Target, the CBM21 domain of zebrafish (Danio rerio) protein phosphatase 1 regulatory subunit 3C-B: RNRLKKNLVCLENCIIQERSVTGTVKVSNVSFEKVVHVRITFDSWKSHTDIPCTYMNNVYGCEDVDTFSFSIDLPSFVAPHEQVEFCLSYKTHDMTYWDNNDGKNYKLV

Starting design, a 68-residue minibinder: SPPLAPFDEARIRAAIRRVIEDNGGEEARGSSAEELFELLPEAAPSNARFLRRNREATLELIREVLAQ

Here is the predicted structure of the unmutated complex.
């Protein structure tokens, strides 16, 4: 999609479960080495955690795109009124690219 | 035949040297470029997919390293 072409990384799927969030991330296959993380906050960006994404084997289709997966354990308690949201980072060629949903991030409300 | 980006070329050359050292150094240099190519993606499957899409350029790099 246009976001993938411009940012080289985009969220494909996100499934919110009771105690976890899982999903997939698409990145442009433009490099030998690729590092993909989810950056997530549970406290309105007072702090954050970077969760590594894992390459998915045997995803058939477009050869120009690689797919990574992630699984995030949700805390048992999140203080009321805190923003819970995430963005994606893709490090390739010593450059870091971001998908932050056009500045809005991906909200887990 | 598309050329590799300089950053990728440097990383692939480093991987080639590591594979040679890990497989006996001088003994590994007696292997064919094709044999060494199959050893390069040990660390990550995404490397294998990128290398296969750039097979000829990667083989050329292997041959260059072996000639040195």
């Amino acid at each position: 999609r246009n976001r993938l072409k411009k940012n080289l990384v985009c969220l494909e799927n996100c499934i919110i479960q009771e105690r976890s969030v899982t999903g997939t991330v698409k990145v442009s296959n433009v490099s030998f080495e690729k590092v993909v993380h989810v950056r997530i906050t549970f406290d309105s960006w007072k702090s954050h955690t970077d969760i590594p994404c894992t390459y998915m084997n045997n995803v058939y289709g477009c050869e120009d795109v690689d797919t990574f997966s992630f699984s995030i354990d949700l805390p048992s308690f999140v203080a009321p009124h805190e923003q819970v949201e995430f963005c994606l980072s893709y490090k390739t060629h010593d450059m870091t690219y971001w998908d932050n949903n056009d500045g809005k991030n991906y909200k887990l409300v | 035949s598309p050329p590799l980006a300089p950053f990728d070329e440097a990383r692939i050359r480093a991987a080639i040297r590591r594979v040679i050292e890990d497989n006996g150094g001088e003994e590994a240099r007696g292997s064919s470029a094709e044999e060494l190519f199959e050893l390069l993606p040990e660390a990550a499957p995404s490397n294998a997919r990128f290398l296969r899409r750039n097979r000829e350029a990667t083989l050329e790099l292997i041959r260059e390293v072996l000639a040195q």

The site is built mostly from target loops, spanning N29 to K34, V59 to D64, and H93 and D94, with Y55, V65, D66 and F68 contributed by strands. The binder faces it with helices 1 and 4, both of which touch the target's F32. The structures here are computed, not measured, so read every effect on binding as a prediction.

Each design is made from the current lead, the best variant so far, and is compared with it. The starting design is the first lead.

What does A44→E do, placing an acid at a binder loop position that has no consistent contact with the target?

Result: The modelled interface deteriorates, and the mutation is set aside. The binder can no longer be placed reliably on the target, so there are no contacts to explain why.

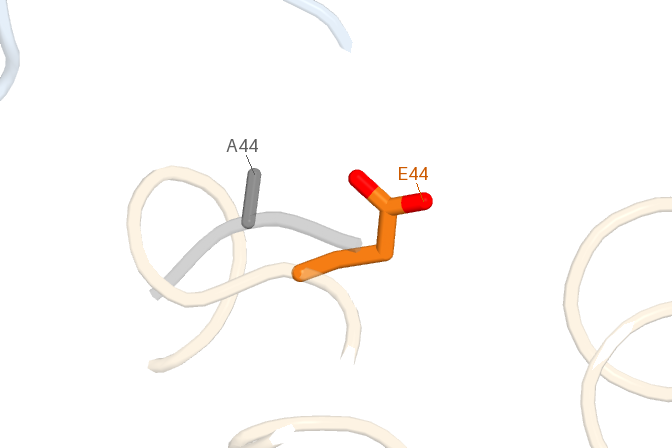
A44→E, with no target residue near enough to draw; close-ups show the old side chain in gray, the new one in orange and target residues in blue. Here and below, any dashes link polar atoms that lie close in one sampled model; the text counts only contacts that most of the models share.

F50, in the binder's helix 4, lies against the target's V30, S31 and F32. How does F50→W fare?

Result: This design has a poorer modelled interface and an uncertain placement, so F50 stays. Tryptophan is also aromatic, but its double ring may be too large for the space along this loop.

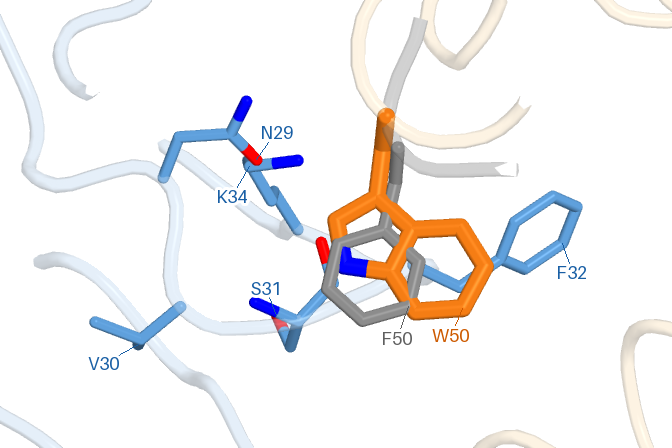
F50→W with target residues N29, V30, S31, F32 and K34.

What happens when E9→V, A44→E and N47→G are combined? The binder's E9 (helix 1) and A44 (loop) make no lasting target contact, while its N47 (helix 4) rests on the target's F32.

Result: The modelled interface improves greatly, and all three mutations pass into the current lead. V9 stays out of contact, E44 meets the target's F32 and E33 despite sharing a charge with the latter, and G47 grazes the target's F32 and K34. The binder's S46 gains a backbone hydrogen bond to target K34 and a contact with target F68, while binder D8 and P45 lose some packing. Removing the side chain at 47 may let helix 4 settle closer. A44→E was unfavorable alone, but neither of the other mutations is isolated, so none can take the credit.

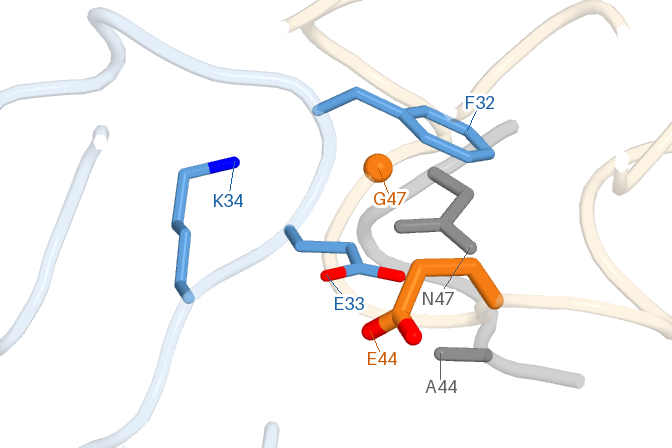
A44→E and N47→G with target residues F32, E33 and K34.

In helix 1, the binder's F7 leans on the target's H93 and D94. What is the effect of F7→K?

Result: The modelled interface holds about level, and the lead keeps F7. K7 forms a salt bridge with target D94 but gives up the contact with H93, so gain and loss may cancel.

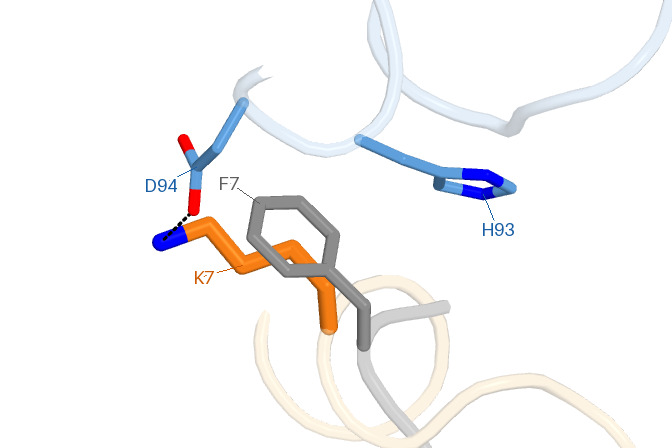
F7→K beside the target's H93 and D94.

R11, also in binder helix 1, touches the target's F32 and E33 and forms a salt bridge with E33. What follows from R11→A?

Result: Little changes in the modelled interface, and the lead is not replaced. A11 still touches both target residues without the salt bridge. Charge pairs near solvent often contribute little, because water competes for both partners, and that may apply here.

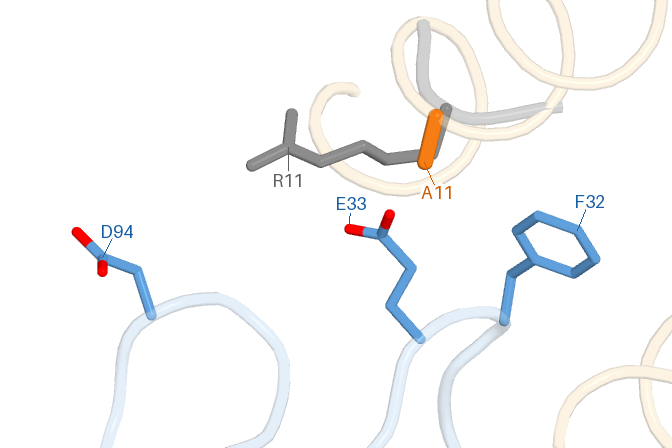
R11→A with target residues F32, E33 and D94.

How about R11→S, which puts a small polar group in place of the same arginine beside the target's F32 and E33?

Result: Again the modelled interface is essentially unchanged, as is the lead. S11 touches only E33 on the target, and binder R49 picks up a salt bridge with target D66. Position 11 appears not to need a positive charge.

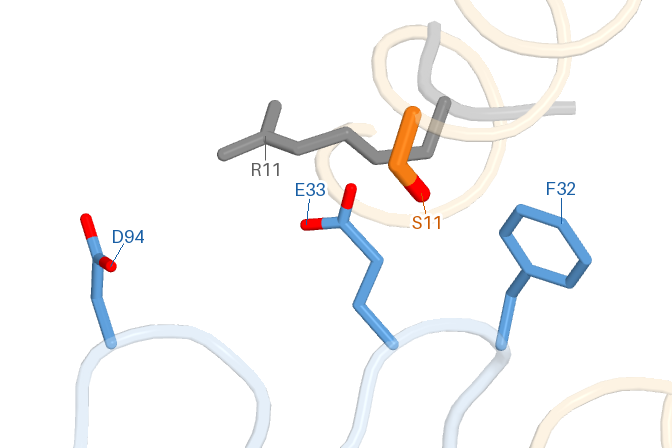
R11→S with target residues F32, E33 and D94.

F7→Y adds a hydroxyl to the binder ring that sits against the target's H93 and D94. Does it matter?

Result: The modelled interface neither improves nor deteriorates appreciably, so the mutation is not carried forward. Y7 keeps both contacts, and its hydroxyl seems to find no steady hydrogen-bond partner.

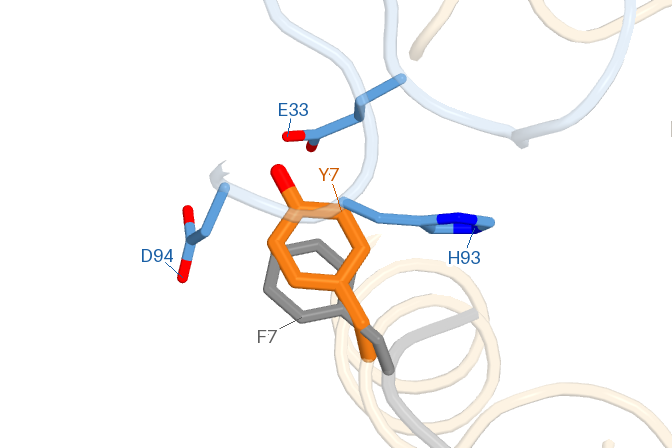
F7→Y with target residues E33, H93 and D94.

P45, in binder helix 4, only brushes the target's Y55 in the current lead. What does P45→V bring?

Result: The modelled interface stays about where it was, and P45 remains. Valine makes fuller contact with the ring of target Y55, but this extra nonpolar packing apparently adds little.

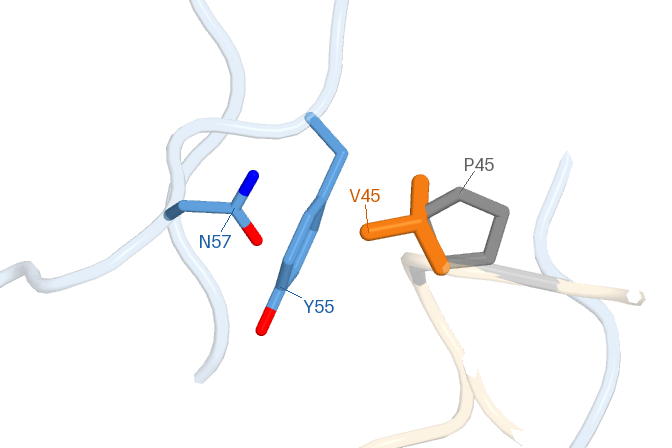
P45→V beside the target's Y55 and N57.

What happens with F50→Q, which offers a polar amide where the binder's ring covers the target's V30, S31 and F32?

Result: The modelled interface deteriorates sharply, no dependable binding position emerges, and the design is dropped. Taken with the tryptophan variant, this suggests that the spot suits both the size and the nonpolar character of phenylalanine.

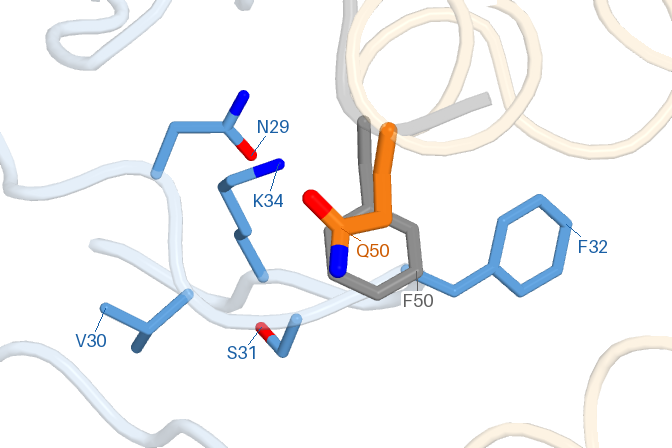
F50→Q with target residues N29, V30, S31, F32 and K34.

The binder's loop residue E44 contacts the target's F32 and sits close to its similarly charged E33. How does E44→H compare?

Result: The modelled interface deteriorates, so E44 is retained. H44 keeps the contact with target F32 but not E33, and binder S46 loses touch with target F68. The lost packing may outweigh any relief from charge repulsion.

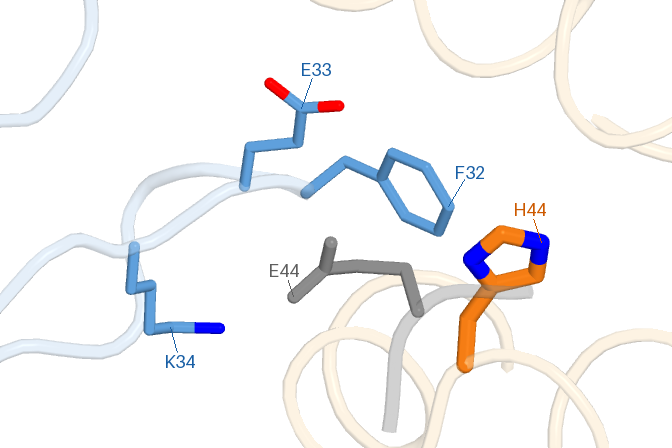
E44→H with target residues F32, E33 and K34.

D8, in binder helix 1, hydrogen-bonds to the backbone of target F32 and to target H93, which it also rests against. What comes of D8→N, similar in shape but neutral?

Result: The swap makes the modelled interface deteriorate, and D8 stays. N8 preserves the same contacts, with only small shifts elsewhere, so these do not readily explain the loss. A charged carboxylate may simply accept stronger hydrogen bonds than an amide.

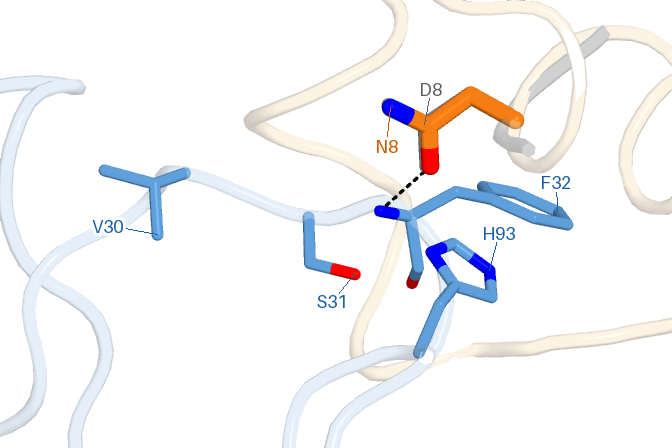
D8→N with target residues V30, S31, F32 and H93.

What do D8→I, R49→Y and F50→Q do together? In the lead, binder D8 hydrogen-bonds to target F32 and H93. On helix 4, binder R49 hydrogen-bonds to the target backbone at G61, C62 and V65, and binder F50 covers target V30 to F32.

Result: A large deterioration of the modelled interface follows, leaving the binder's position in doubt, and none of the mutations is kept. F50→Q was very damaging alone and could account for this, so little can be concluded about the other two.

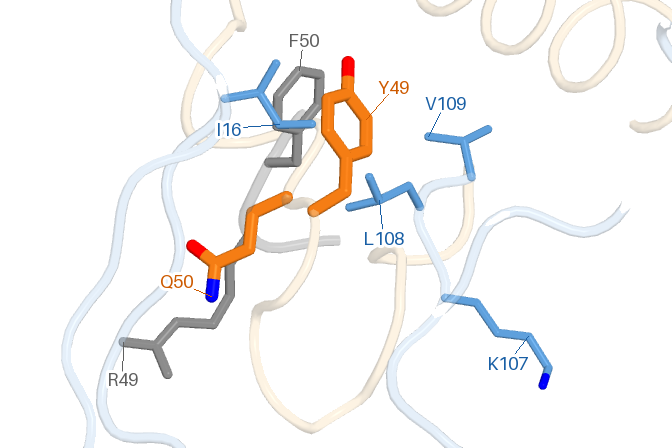
R49→Y and F50→Q, with the old binder overlaid on the new pose and target residues I16, K107, L108 and V109 drawn.

R49→L exchanges the binder arginine that bonds to the backbone of target G61, C62 and V65 for a nonpolar side chain. What is the outcome?

Result: The modelled interface is roughly as good as before, and the lead keeps R49. Leucine cannot make those hydrogen bonds and only skims the target's N29, Y55, C62, E63, V65 and D66. The arginine's bonds therefore seem less important than they look.

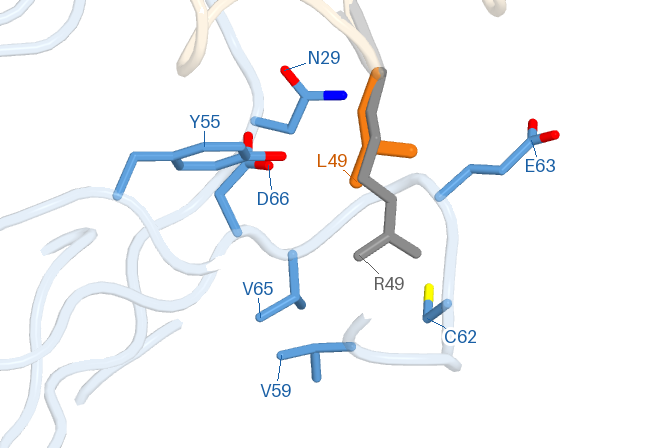
R49→L with target residues N29, Y55, V59, C62, E63, V65 and D66.

What if F7→T sets a small polar side chain where the binder's ring meets the target's H93 and D94?

Result: The modelled interface improves slightly, making this the current lead. T7 has only glancing contact with those two residues, while binder D8 gains packing against target S31 and loses it against H93. Since lysine and tyrosine made no difference, a shorter side chain may help by letting helix 1 sit a little differently.

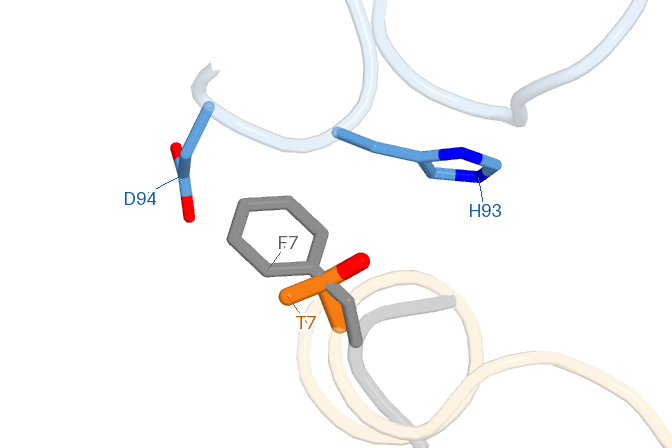
F7→T beside the target's H93 and D94.

With T7 in place, binder R11 touches the target's F32 and E33 and forms salt bridges with its E33 and D94. What does R11→A do in this setting?

Result: There is a slight improvement in the modelled interface, and A11 joins the current lead. It retains the contacts with target F32 and E33 without either salt bridge. Alanine favors helices and has no flexible chain to immobilize, which may offset the lost bridges. The same mutation was neutral earlier, so any benefit looks small and dependent on context.

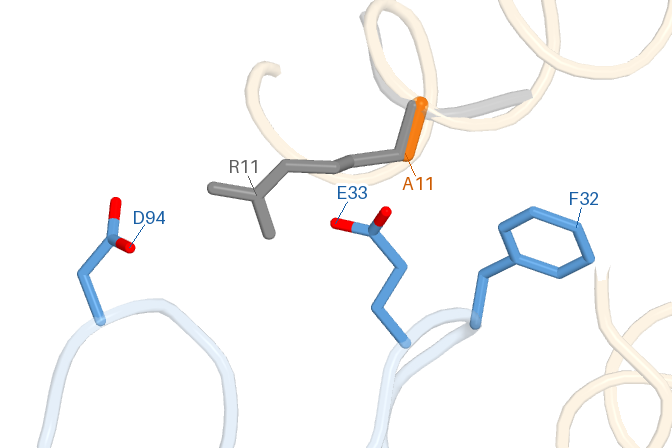
R11→A with target residues F32, E33 and D94.

S46, in binder helix 4, sits among the target's K34, Y55 and F68, with a backbone hydrogen bond to K34. How does S46→N turn out?

Result: The modelled interface deteriorates greatly, and S46 is kept. N46 retains the hydrogen bond and the contact with target Y55 but no longer packs against K34 or F68, and binder E44 parts from target E33. The larger amide probably does not fit the niche that serine fills.

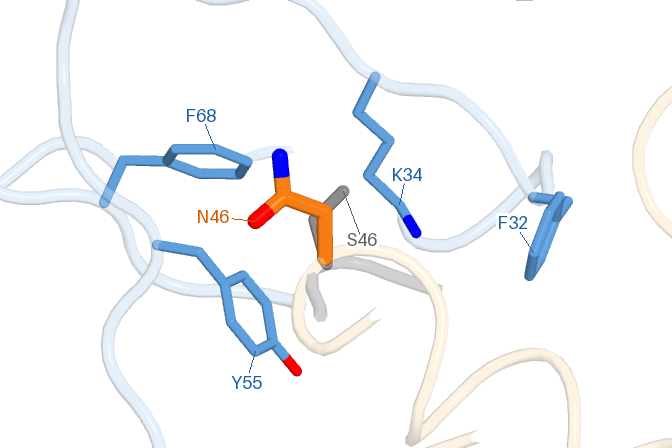
S46→N with target residues F32, K34, Y55 and F68.

What is the joint effect of A5→S, T7→Q and A57→N? The binder's A5 (loop) touches target H93, its T7 lightly contacts target H93 and D94, and its A57 (helix 5) has no regular target partner.

Result: Overall the modelled interface holds steady, and the lead stands. S5 hydrogen-bonds to target H93, Q7 remains at the fringe, and N57 stays out of contact. These positions seem tolerant, although opposing effects could be hidden in the combination.

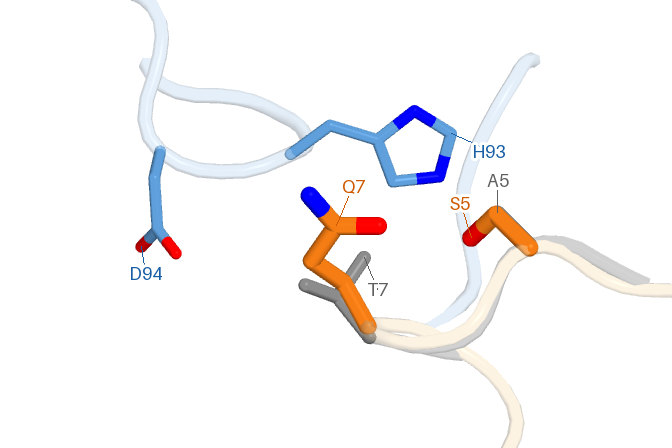
T7→Q and A5→S beside the target's H93 and D94.

G47, in binder helix 4, lies just within reach of the target's F32 and K34. What happens when G47→V adds a branched side chain?

Result: The modelled interface deteriorates steeply, so glycine remains. V47 presses against target F32, but binder E44 loses its contacts with target F32 and E33. Valine may act as a wedge, which would also fit the large gain in the design that removed N47.

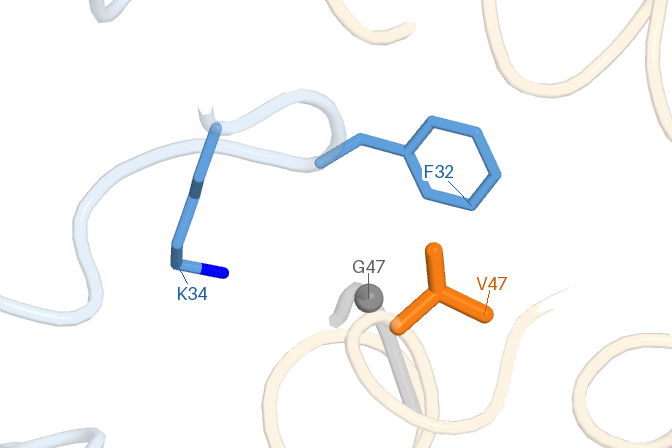
G47→V beside the target's F32 and K34.

How does a design with A11→H, P45→L and L51→F fare? Binder A11 contacts target F32 and E33, while on helix 4, binder P45 grazes target Y55 and binder L51 rests on target F32.

Result: The deterioration of the modelled interface is large, no trustworthy placement is found, and the lead is unchanged. Larger side chains at 11 and 51 might crowd target F32, but the three mutations cannot be judged separately.

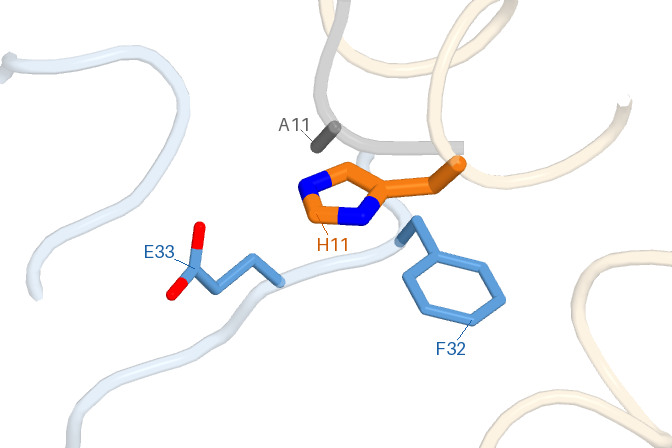
A11→H beside the target's F32 and E33.

The best design overall carries F7→T, E9→V, R11→A, A44→E and N47→G, and its confidently modelled interface improves greatly on that of the starting design: SPPLAPTDVAAIRAAIRRVIEDNGGEEARGSSAEELFELLPEAEPSGARFLRRNREATLELIREVLAQ

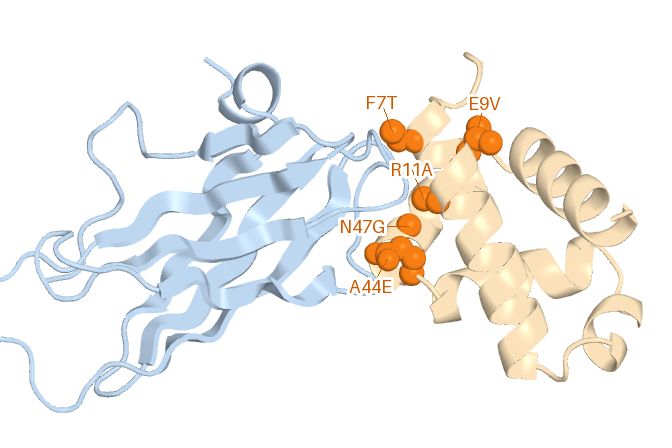
The final complex, with the target in pale blue, the binder in pale orange and side chains that differ from the start as orange spheres.

The predictions favor a binder that fits closely around the target's F32, using nonpolar side chains at A11, I12, A15, F50 and L51. Of these, F50 has the clearest support, since both a larger ring and a polar amide do worse. Helix 4 also appears to need very small residues where it approaches the target: serine at 46, next to target K34, Y55 and F68, and glycine at 47. Aspartate is preferred to asparagine at binder position 8, where it bonds to the target's H93 and F32 backbone. Glutamate at 44 does better than histidine once V9 and G47 are present, although it is unfavorable when added to the starting design alone.

Binder positions 7, 11, 45 and 49 are more forgiving, with a slight predicted preference for threonine at 7 and alanine at 11. Salt bridges to the target's E33 and D94 bring no evident advantage. Above all, the predictions favor keeping phenylalanine at 50, preserving the acid at 8 and avoiding added bulk at 46 and 47.